# Mutating a minibinder against acetylglutamate kinase

The starting design is a 71-residue minibinder that lays a strand and a helix against acetylglutamate kinase from Chloroflexota.

Starting design: MRLDPDVFIDENGKRTISVEFDDDDETSELVKKLREFIEKNFKNGRYDPSPNQPELSKLIIEVYKEHLKKR

Target: MRILKLGGNEIDDPTWLARLVAVIQTMVNVNDVPILVHGGGKEIGQLQVALGGEPQFVAGLRVTDQTALKAATMVLCGMVSTRLVAALNAVGVEALGLSGVDRNLVYATRLEHAAGDLGAVGKPARIRATVLYEALAADVVPVLAPLCADGVGGTLNVNADVFAGAIAAAVGADEAVFISNVPGVLVDGVVAPRLNTDDIQALIANGTISGGMIPKVESALSGLQAGVKIVRITNIDQLDAGTIIEAA

A model of the two together, with the target as the first chain:
């Protein structure tokens, strides 16, 4: 069983969505039922502006005031979730859109950050894994949005990479697969099959990992730090390849 | 059947697993295996997730699958 974290830049592309759906259908047909995790991509910021707010980020985390929380809720649990689930169901994949709020799947606590008040941003504190095991046992693909319960009737937005890593750890998955638009981490023009966290630091420091690869490896590090043993960076066409990232 | 796996994450990121399990099916080998796993590995109802967590998760899923077929 695998956790697939869907890249934010890809989920809005109909061609990529069709490819994802075909890959998931193949997995389910061979009794490899995945758990999907998604973010909101650029749609949260767009809706936030339409609601009269301003997107703000601190250390890569969305500052989540009331307007941002409303936009995140609508995009994550409504727009993106429903688009993914509808596309999967159309090819006979039993998909179920859930957030961390649904059946209290994930409780979160407020995330404290030295750089400032992040608002309604959380970190996972409790995962009711029974919700996921019941779905998987019924051959239902959970499609998870990273909005979580605060335990007192409110909600907290959790970073999708952290959420994916925490879910993977909670269900005893050996790895989380972070699906992106790259074949893996390139080292001297070649995909490195395996890197540890010390290798990542050294390769960033010497400029080998640069540009658009930096946010991808930082996403993987966030997932790993949330508790999964391995994060794989790859593209939709090669879920068993790419780069494995692990702790040193 | 009551089967309620729950995962707690403390302020330092340390994970522990709690499994509430109650099933009176004395004929199921899967129920027996899960009960034995819990008795062997859980201390005071808690399990520090270590190399056997993938085995626990597989057993839990199989027990749920068996339970669904009984319906």
């Amino acid at each position: 069983m695998r956790i697939l974290k869907l890249g934010g830049n890809e989920i809005d592309d109909p061609t990529w969505l069709a490819r994802l759906v075909a890959v998931i259908q193949t997995m389910v047909n061979v009794n490899d039922v995945p758990i999907l995790v998604h973010g909101g991509g650029k749609e949260i910021g767009q809706l936030q502006v339409a609601l009269g707010g301003e997107p703000q980020f601190v250390a890569g985390l969305r500052v989540t005031d009331q307007t941002a929380l409303k936009a995140a809720t609508m995009v994550l649990c409504g727009m993106v979730s429903t688009r993914l689930v509808a596309a999967l169901n159309a090819v006979g994949v039993e998909a179920l859109g859930l957030s961390g709020v649904d059946r209290n799947l994930v409780y979160a606590t407020r995330l404290e950050h030295a750089a400032g008040d992040l608002g309604a941003v959380g970190k996972p504190a409790r995962i009711r894994a029974t919700v996921l095991y019941e779905a998987l046992a019924a051959d239902v693909v959970p499609v998870l949005a990273p909005l979580c319960a605060d335990g007192v009737g409110g909600t907290l937005n959790v970073n999708a990479d952290v959420f994916a890593g925490a879910i993977a750890a909670a269900v005893g998955a050996d790895e989380a697969v972070f699906i992106s638009n790259v074949p893996g981490v390139l080292v001297d023009g070649v995909v490195a099959p395996r890197l540890n966290t010390d290798d990542i630091q050294a390769l960033i420091a010497n400029g080998t990992i640069s540009g658009g690869m930096i946010p991808k490896v930082e996403s993987a590090l966030s997932g790993l730090q949330a508790g999964v043993k391995i994060v794989r960076i790859t593209n939709i066409d090669q879920l068993d390849a790419g780069t494995i990232i692990e702790a040193a | 059947m009551r089967l309620d796996p729950d995962v707690f994450i403390d302020e330092n990121g340390k994970r522990t697993i709690s499994v509430e399990f109650d099933d009176d099916d004395e004929t199921s080998e899967l129920v027996k295996k899960l009960r034995e796993f819990i008795e062997k590995n859980f201390k005071n109802g808690r399990y520090d997730p270590s190399p056997n967590q993938p085995e626990l998760s597989k057993l839990i899923i199989e027990v749920y699958k068996e339970h669904l077929k009984k319906r």

The binder's first strand pairs with the target backbone: Pro5 with Ala129 and Thr130, Val7 with Ile127, and Ile9 with Ala125. From its second helix, Ser57, Ile60, Ile61 and Tyr64 surround target Tyr133. Binder Arg15 and Gln53 hydrogen-bond to the backbone around target Ala169.

All structures and outcomes here are computational predictions, not assay results. Each variant mutates the reference, the best binder so far. Residues with three-digit numbers always belong to the target.

## Variant 1

Do Asp4Glu, Pro54Gln and Leu68Arg improve complementarity with the target?

Result: Yes, predicted binding improves, and this becomes the reference. Asp4 only grazes Thr130, whereas the longer Glu4 forms a salt bridge with Arg128. Gln54 hydrogen-bonds to Asp174, which proline's side chain cannot do. Arg68 rests on Ala137 and Ala138, as leucine does. The new polar contacts plausibly explain the gain, though neither is tested alone.

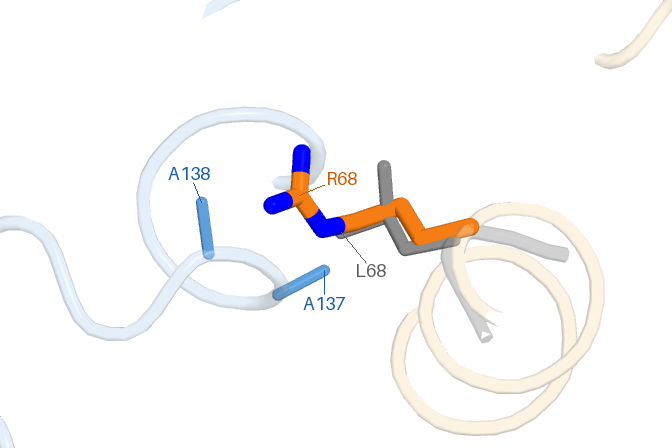
Leu68Arg beside target Ala137 and Ala138, with the old side chain gray, the new one orange and target residues blue. The close-ups each come from a single predicted structure, whose polar contacts are dashed; some don't hold up in repeat predictions, and the text doesn't count them.

## Variant 2

Should Arg15Lys with Ser57Gly be any cause for worry?

Result: Yes, binding is predicted to worsen, so the reference stays. Lys15 keeps arginine's contacts with Ala169. Gly57 gives up serine's packing against Tyr133 and its hydrogen bonds to Tyr133 and the Val171 backbone. Glycine also tends to destabilize helices, making it the likelier cause.

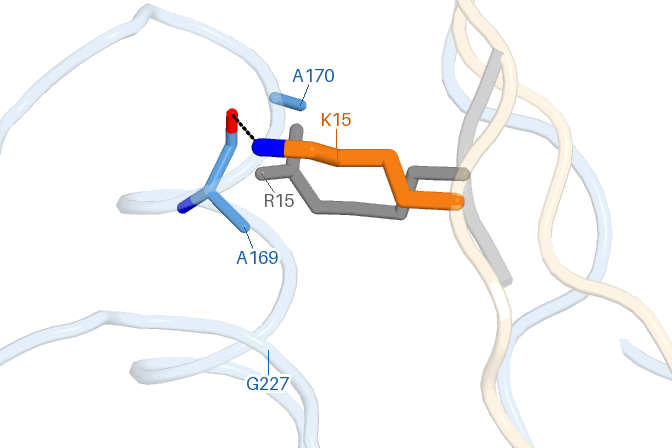
Arg15Lys beside target Ala169, Ala170 and Gly227.

## Variant 3

Do Glu4Thr, Asp6Tyr and Lys65Phe bring stronger binding than the reference has?

Result: No, predicted binding weakens greatly, and the mutations are dropped. In the reference, Glu4 and Asp6 pair with Arg128 and Arg126, and Lys65 lies against Ala137. The variant cannot be placed reliably, so its contacts are unknown. Removing both acids opposite two arginines may contribute.

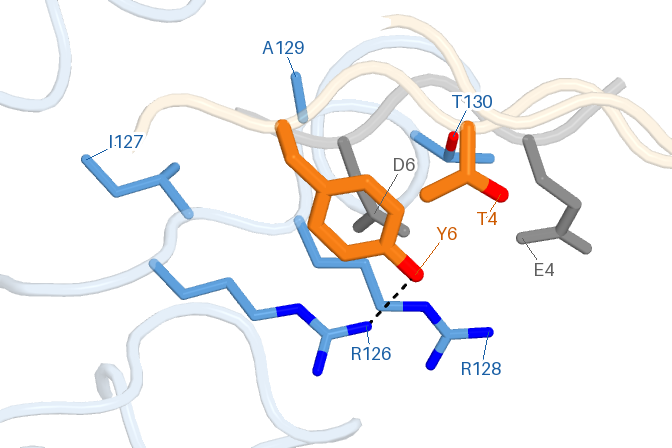
Asp6Tyr and Glu4Thr beside the target stretch from Arg126 to Thr130.

## Variant 4

Is the effect of Thr27Asn and Tyr64Leu on affinity enhancing, neutral or detrimental?

Result: Enhancing, by prediction, and both are carried forward. Loop residue 27 makes no lasting target contact in either form. Leu64 loses tyrosine's hydrogen bond to Thr130 but still lies against Tyr133 and Glu134, while Asp6 gains packing with Arg126. A smaller side chain may fit better here, but the contacts do not clearly explain the gain.

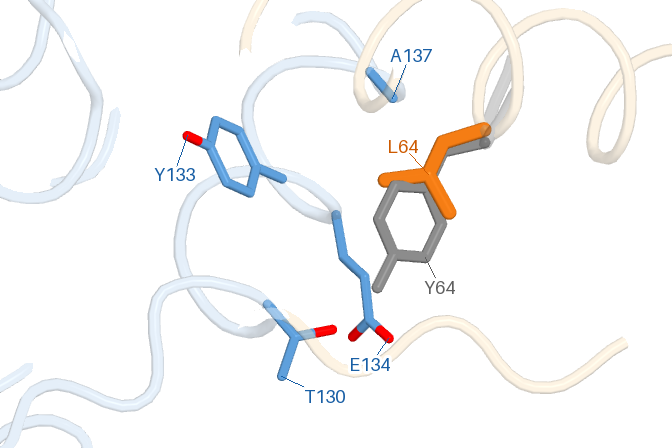
Tyr64Leu beside target Thr130, Tyr133, Glu134 and Ala137.

## Variant 5

Do Asp6Leu and Ile61His make the interface more complementary?

Result: No, modelled binding worsens, and neither is kept. Leu6 still touches Arg128 but loses the salt bridge to Arg126, and Pro5 loses its backbone bond to Thr130. His61 reaches beyond Tyr133 to Leu136 and Ala137. Burying a polar ring among these largely nonpolar residues may cost more than the added contact returns.

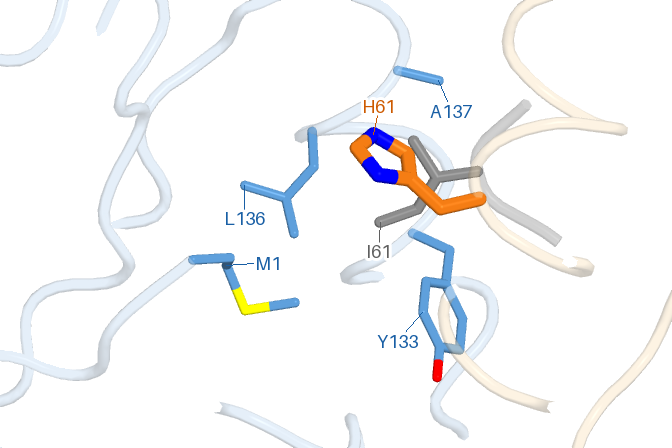
Ile61His beside target Met1, Tyr133, Leu136 and Ala137.

## Variant 6

Is there reason for concern over Val7Ile and Phe8Tyr?

Result: Yes, binding is expected to weaken, so the reference stands. Ile7 keeps valine's contacts with Ile127 and Ala170, and Tyr8 lies on Arg126 like phenylalanine. Nearby, the Pro5 backbone bond to Thr130 and Asp6 packing against Arg126 disappear, suggesting that the extra bulk shifts the strand.

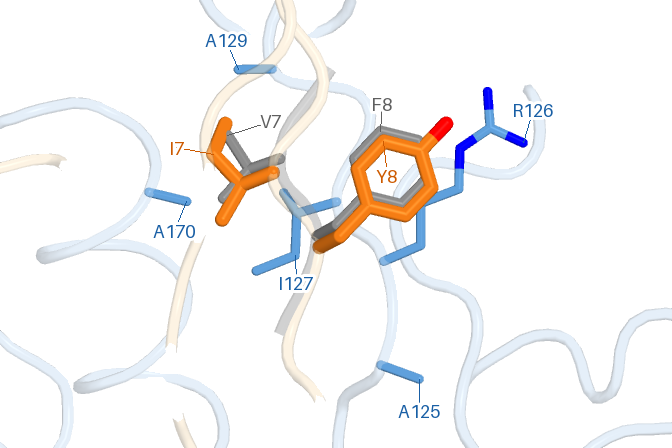
Val7Ile and Phe8Tyr beside target Ala125, Arg126, Ile127, Ala129 and Ala170.

## Variant 7

Do Ser50Phe and Gln54Asn strengthen binding over the reference?

Result: No, computed binding weakens, and both are discarded. Ser50 brushes Lys229 from a loop, while Phe50 finds no steady partner. Asn54 keeps the bond to Asp174 and adds one to the Gly172 backbone. The first strand loses the same contacts as in variant 6, which may matter more than these local changes.

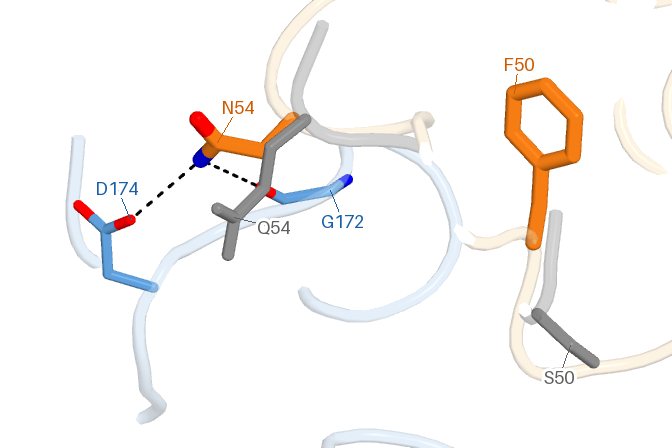
Gln54Asn and Ser50Phe with target Gly172 and Asp174.

## Variant 8

How should Pro5Val with Pro51Asp be classified: enhancing, neutral or detrimental?

Result: Enhancing for predicted affinity, and this is the new reference. Val5 preserves the pairing with Ala129 and Thr130 and adds a hydrogen bond to Thr130. Asp51 turns an unengaged loop position into a salt bridge with Lys229, and Arg15 gains bonds to the Ala226 and Gly227 backbone. Either the charge pair or valine's preference for strands could be responsible.

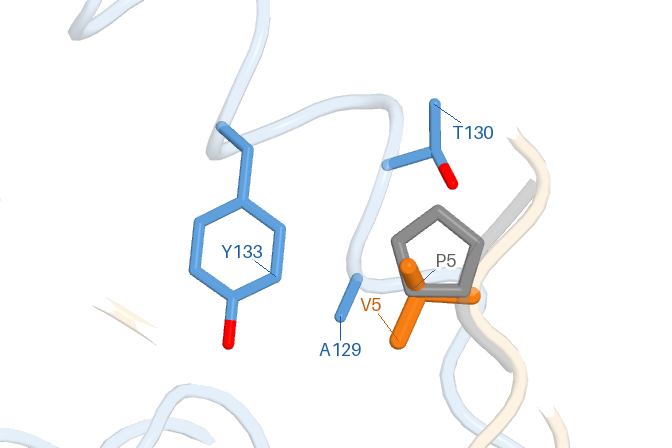
Pro5Val beside target Ala129, Thr130 and Tyr133.

## Variant 9

Do Ile17Pro and Gln53Leu improve the fit to the target?

Result: No, predicted binding worsens, and the reference remains. Leu53 cannot replace glutamine's hydrogen bonds to the Ala169 and Ala170 backbone. Residue 17 has no steady target contact either way, but proline may distort the second strand, where Arg15 loses its bonds to Ala169 and Gly227.

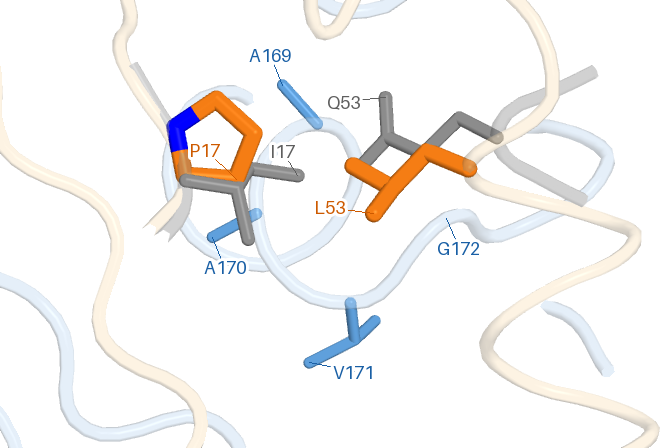
Gln53Leu and Ile17Pro with target Ala169, Ala170, Val171 and Gly172.

## Variant 10

Need one worry about Phe8Asp and Ser50Thr?

Result: No, predicted binding is about the same, and the reference is retained. Asp8 trades phenylalanine's packing against Arg126 for a salt bridge with it, and Thr50 merely grazes Lys229. This arginine seems to accept either a ring or an acid.

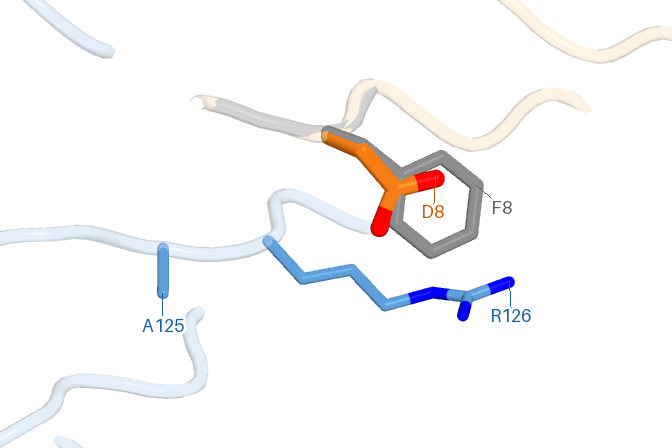
Phe8Asp beside target Ala125 and Arg126.

## Variant 11

Do Asp6Ile and Ile60Ser yield stronger binding than the reference?

Result: No, modelled binding roughly matches the reference, which stays. Ile6 replaces the Arg126 salt bridge with packing, and the smaller Ser60 still touches Tyr133. Ser57 loses its hydrogen bonds to Tyr133 and Val171. Neither these bonds nor the charge at position 6 appears essential in this combination.

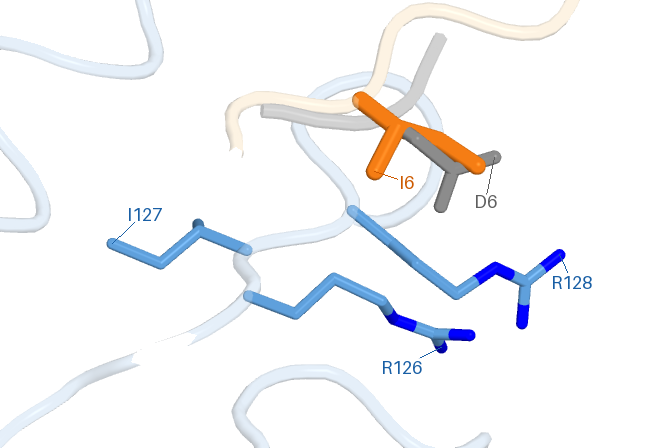
Asp6Ile beside target Arg126, Ile127 and Arg128.

## Variant 12

On the present reference, are Arg15Lys and Ser57Gly enhancing, neutral or detrimental?

Result: Detrimental to computed affinity, so neither is adopted. Lys15 loses arginine's bonds to the Ala169, Ala226 and Gly227 backbone, and Gly57 scarcely reaches Tyr133 or Val171. A new salt bridge from Lys58 to Asp174 evidently does not compensate. Losing serine's contacts is the feature shared with variant 2.

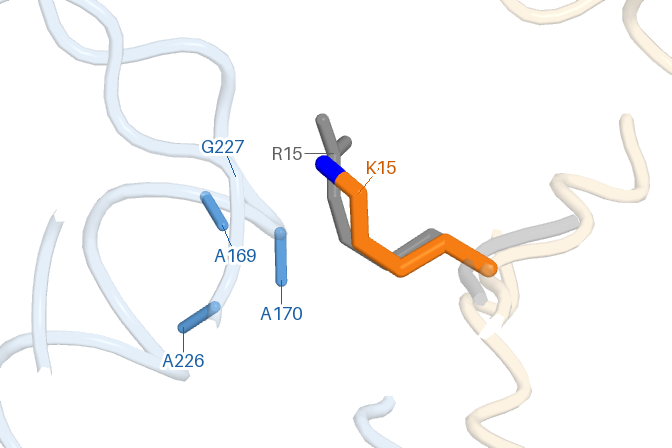
Arg15Lys beside target Ala169, Ala170, Ala226 and Gly227.

## Variant 13

Is complementarity improved by Leu3Thr and Val7Asp?

Result: No, predicted binding is far worse, and both are dropped. Residue 3 only skims Thr130 in either form. Asp7 keeps valine's backbone bond to Ile127 and still sits against Ala170. The likely cost is a charge stripped of water beside a methyl group, with no positive partner.

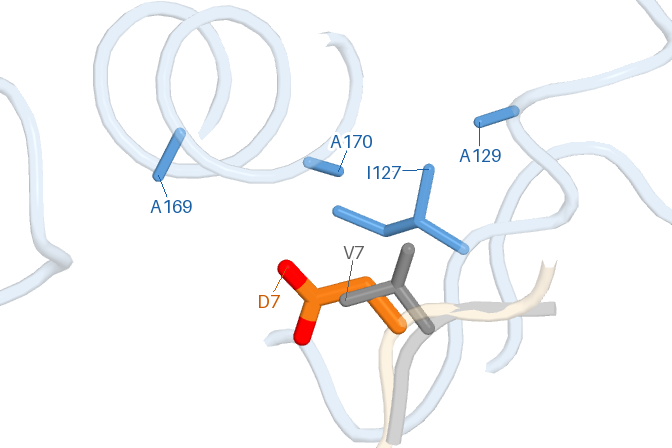
Val7Asp beside target Ile127, Ala129, Ala169 and Ala170.

## Variant 14

Do Glu4Lys and Ile60Met give grounds for concern?

Result: Yes, binding is predicted to decline, and the reference holds. Lys4 loses the salt bridge to Arg128 and may be repelled by it. Met60 keeps isoleucine's contact with Tyr133, but the hydrogen bonds from Gln54 to Asp174 and Ser57 to Tyr133 vanish, so the charge reversal may not act alone.

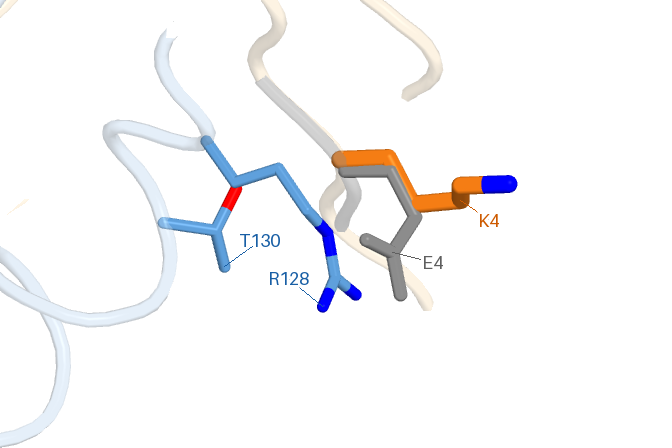
Glu4Lys beside target Arg128 and Thr130.

## Variant 15

Do Val5Leu, Glu11Asp and Gln53Val produce tighter binding than the reference?

Result: No, modelled binding weakens, and none is kept. Leu5 loses valine's backbone pairing with Thr130 and its packing against Ala129. Asp11 preserves the loop's salt bridge to Lys123. Val53 touches Gly172 but, like leucine earlier, cannot bond to Ala169 and Ala170, which suggests that glutamine's amide matters.

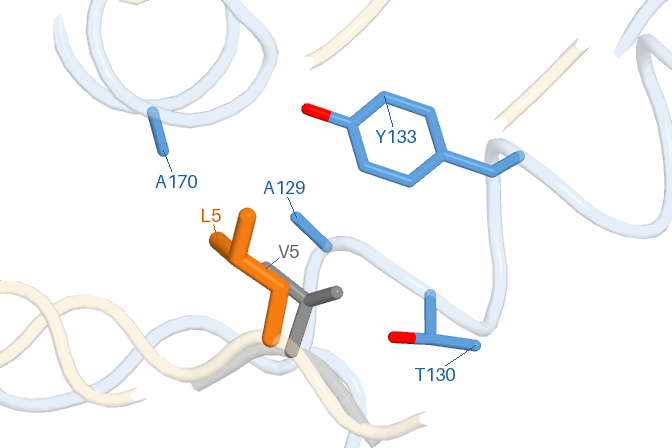
Val5Leu beside target Ala129, Thr130, Tyr133 and Ala170.

## Variant 16

Which describes Ile61Trp with Leu64Trp: enhancing, neutral or detrimental?

Result: Strongly detrimental to predicted affinity, leaving the reference unchanged. Trp61 touches Leu136 and Ala137 but leaves Tyr133, while Trp64 adds Thr130 and Ala137 to leucine's contacts. Ser57 also stops packing against Tyr133. Two large rings may prop the helix away from that tyrosine.

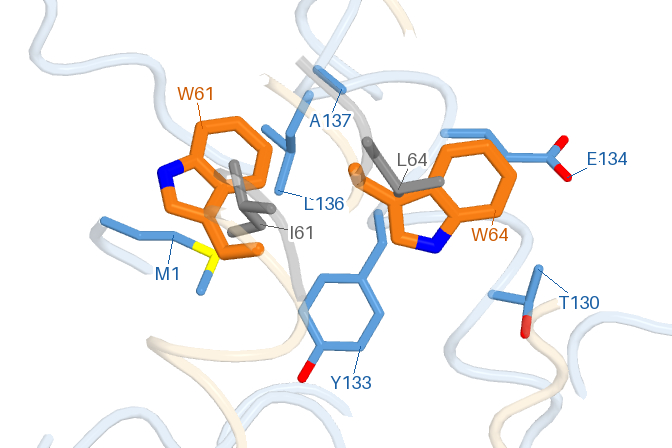
Leu64Trp and Ile61Trp beside target Met1, Thr130, Tyr133, Glu134, Leu136 and Ala137.

## What the target wants from a binder

The best design is variant 8, predicted to bind far better than the start, with a confidently modelled interface. It carries Asp4Glu, Pro5Val, Thr27Asn, Pro51Asp, Pro54Gln, Tyr64Leu and Leu68Arg.

Final design: MRLEVDVFIDENGKRTISVEFDDDDENSELVKKLREFIEKNFKNGRYDPSDNQQELSKLIIEVLKEHRKKR

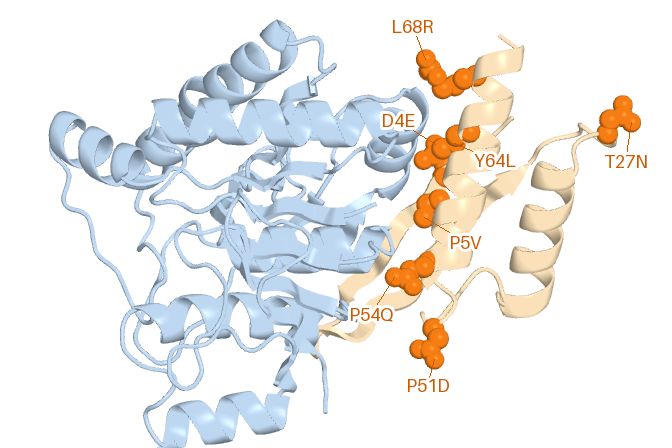
The final complex, with the target pale blue, the binder pale orange and side chains that differ from the start as orange spheres.

The predictions favor a binder strand paired to the target through positions 5, 7 and 9, with compact valines at 5 and 7. They favor acids at 4, 11 and 51, facing target Arg128, Lys123 and Lys229. Positions 6 and 8 can apparently meet Arg126 through either charge or packing.

They also favor the hydrogen-bonding Arg15, Gln53 and Gln54 along target Ala169 to Asp174. Around target Tyr133, the preferred set is Ser57 with medium-sized aliphatic side chains at 61 and 64, while position 60 tolerates serine as well as isoleucine.

Because mutations always come in groups, the warnings are inferences. The largest predicted losses accompany a charge at 7, paired tryptophans at 61 and 64, and removal of both acids at 4 and 6 alongside Lys65Phe. Lysine at 4, proline at 17, nonpolar residues at 53 and glycine at 57 also look best avoided.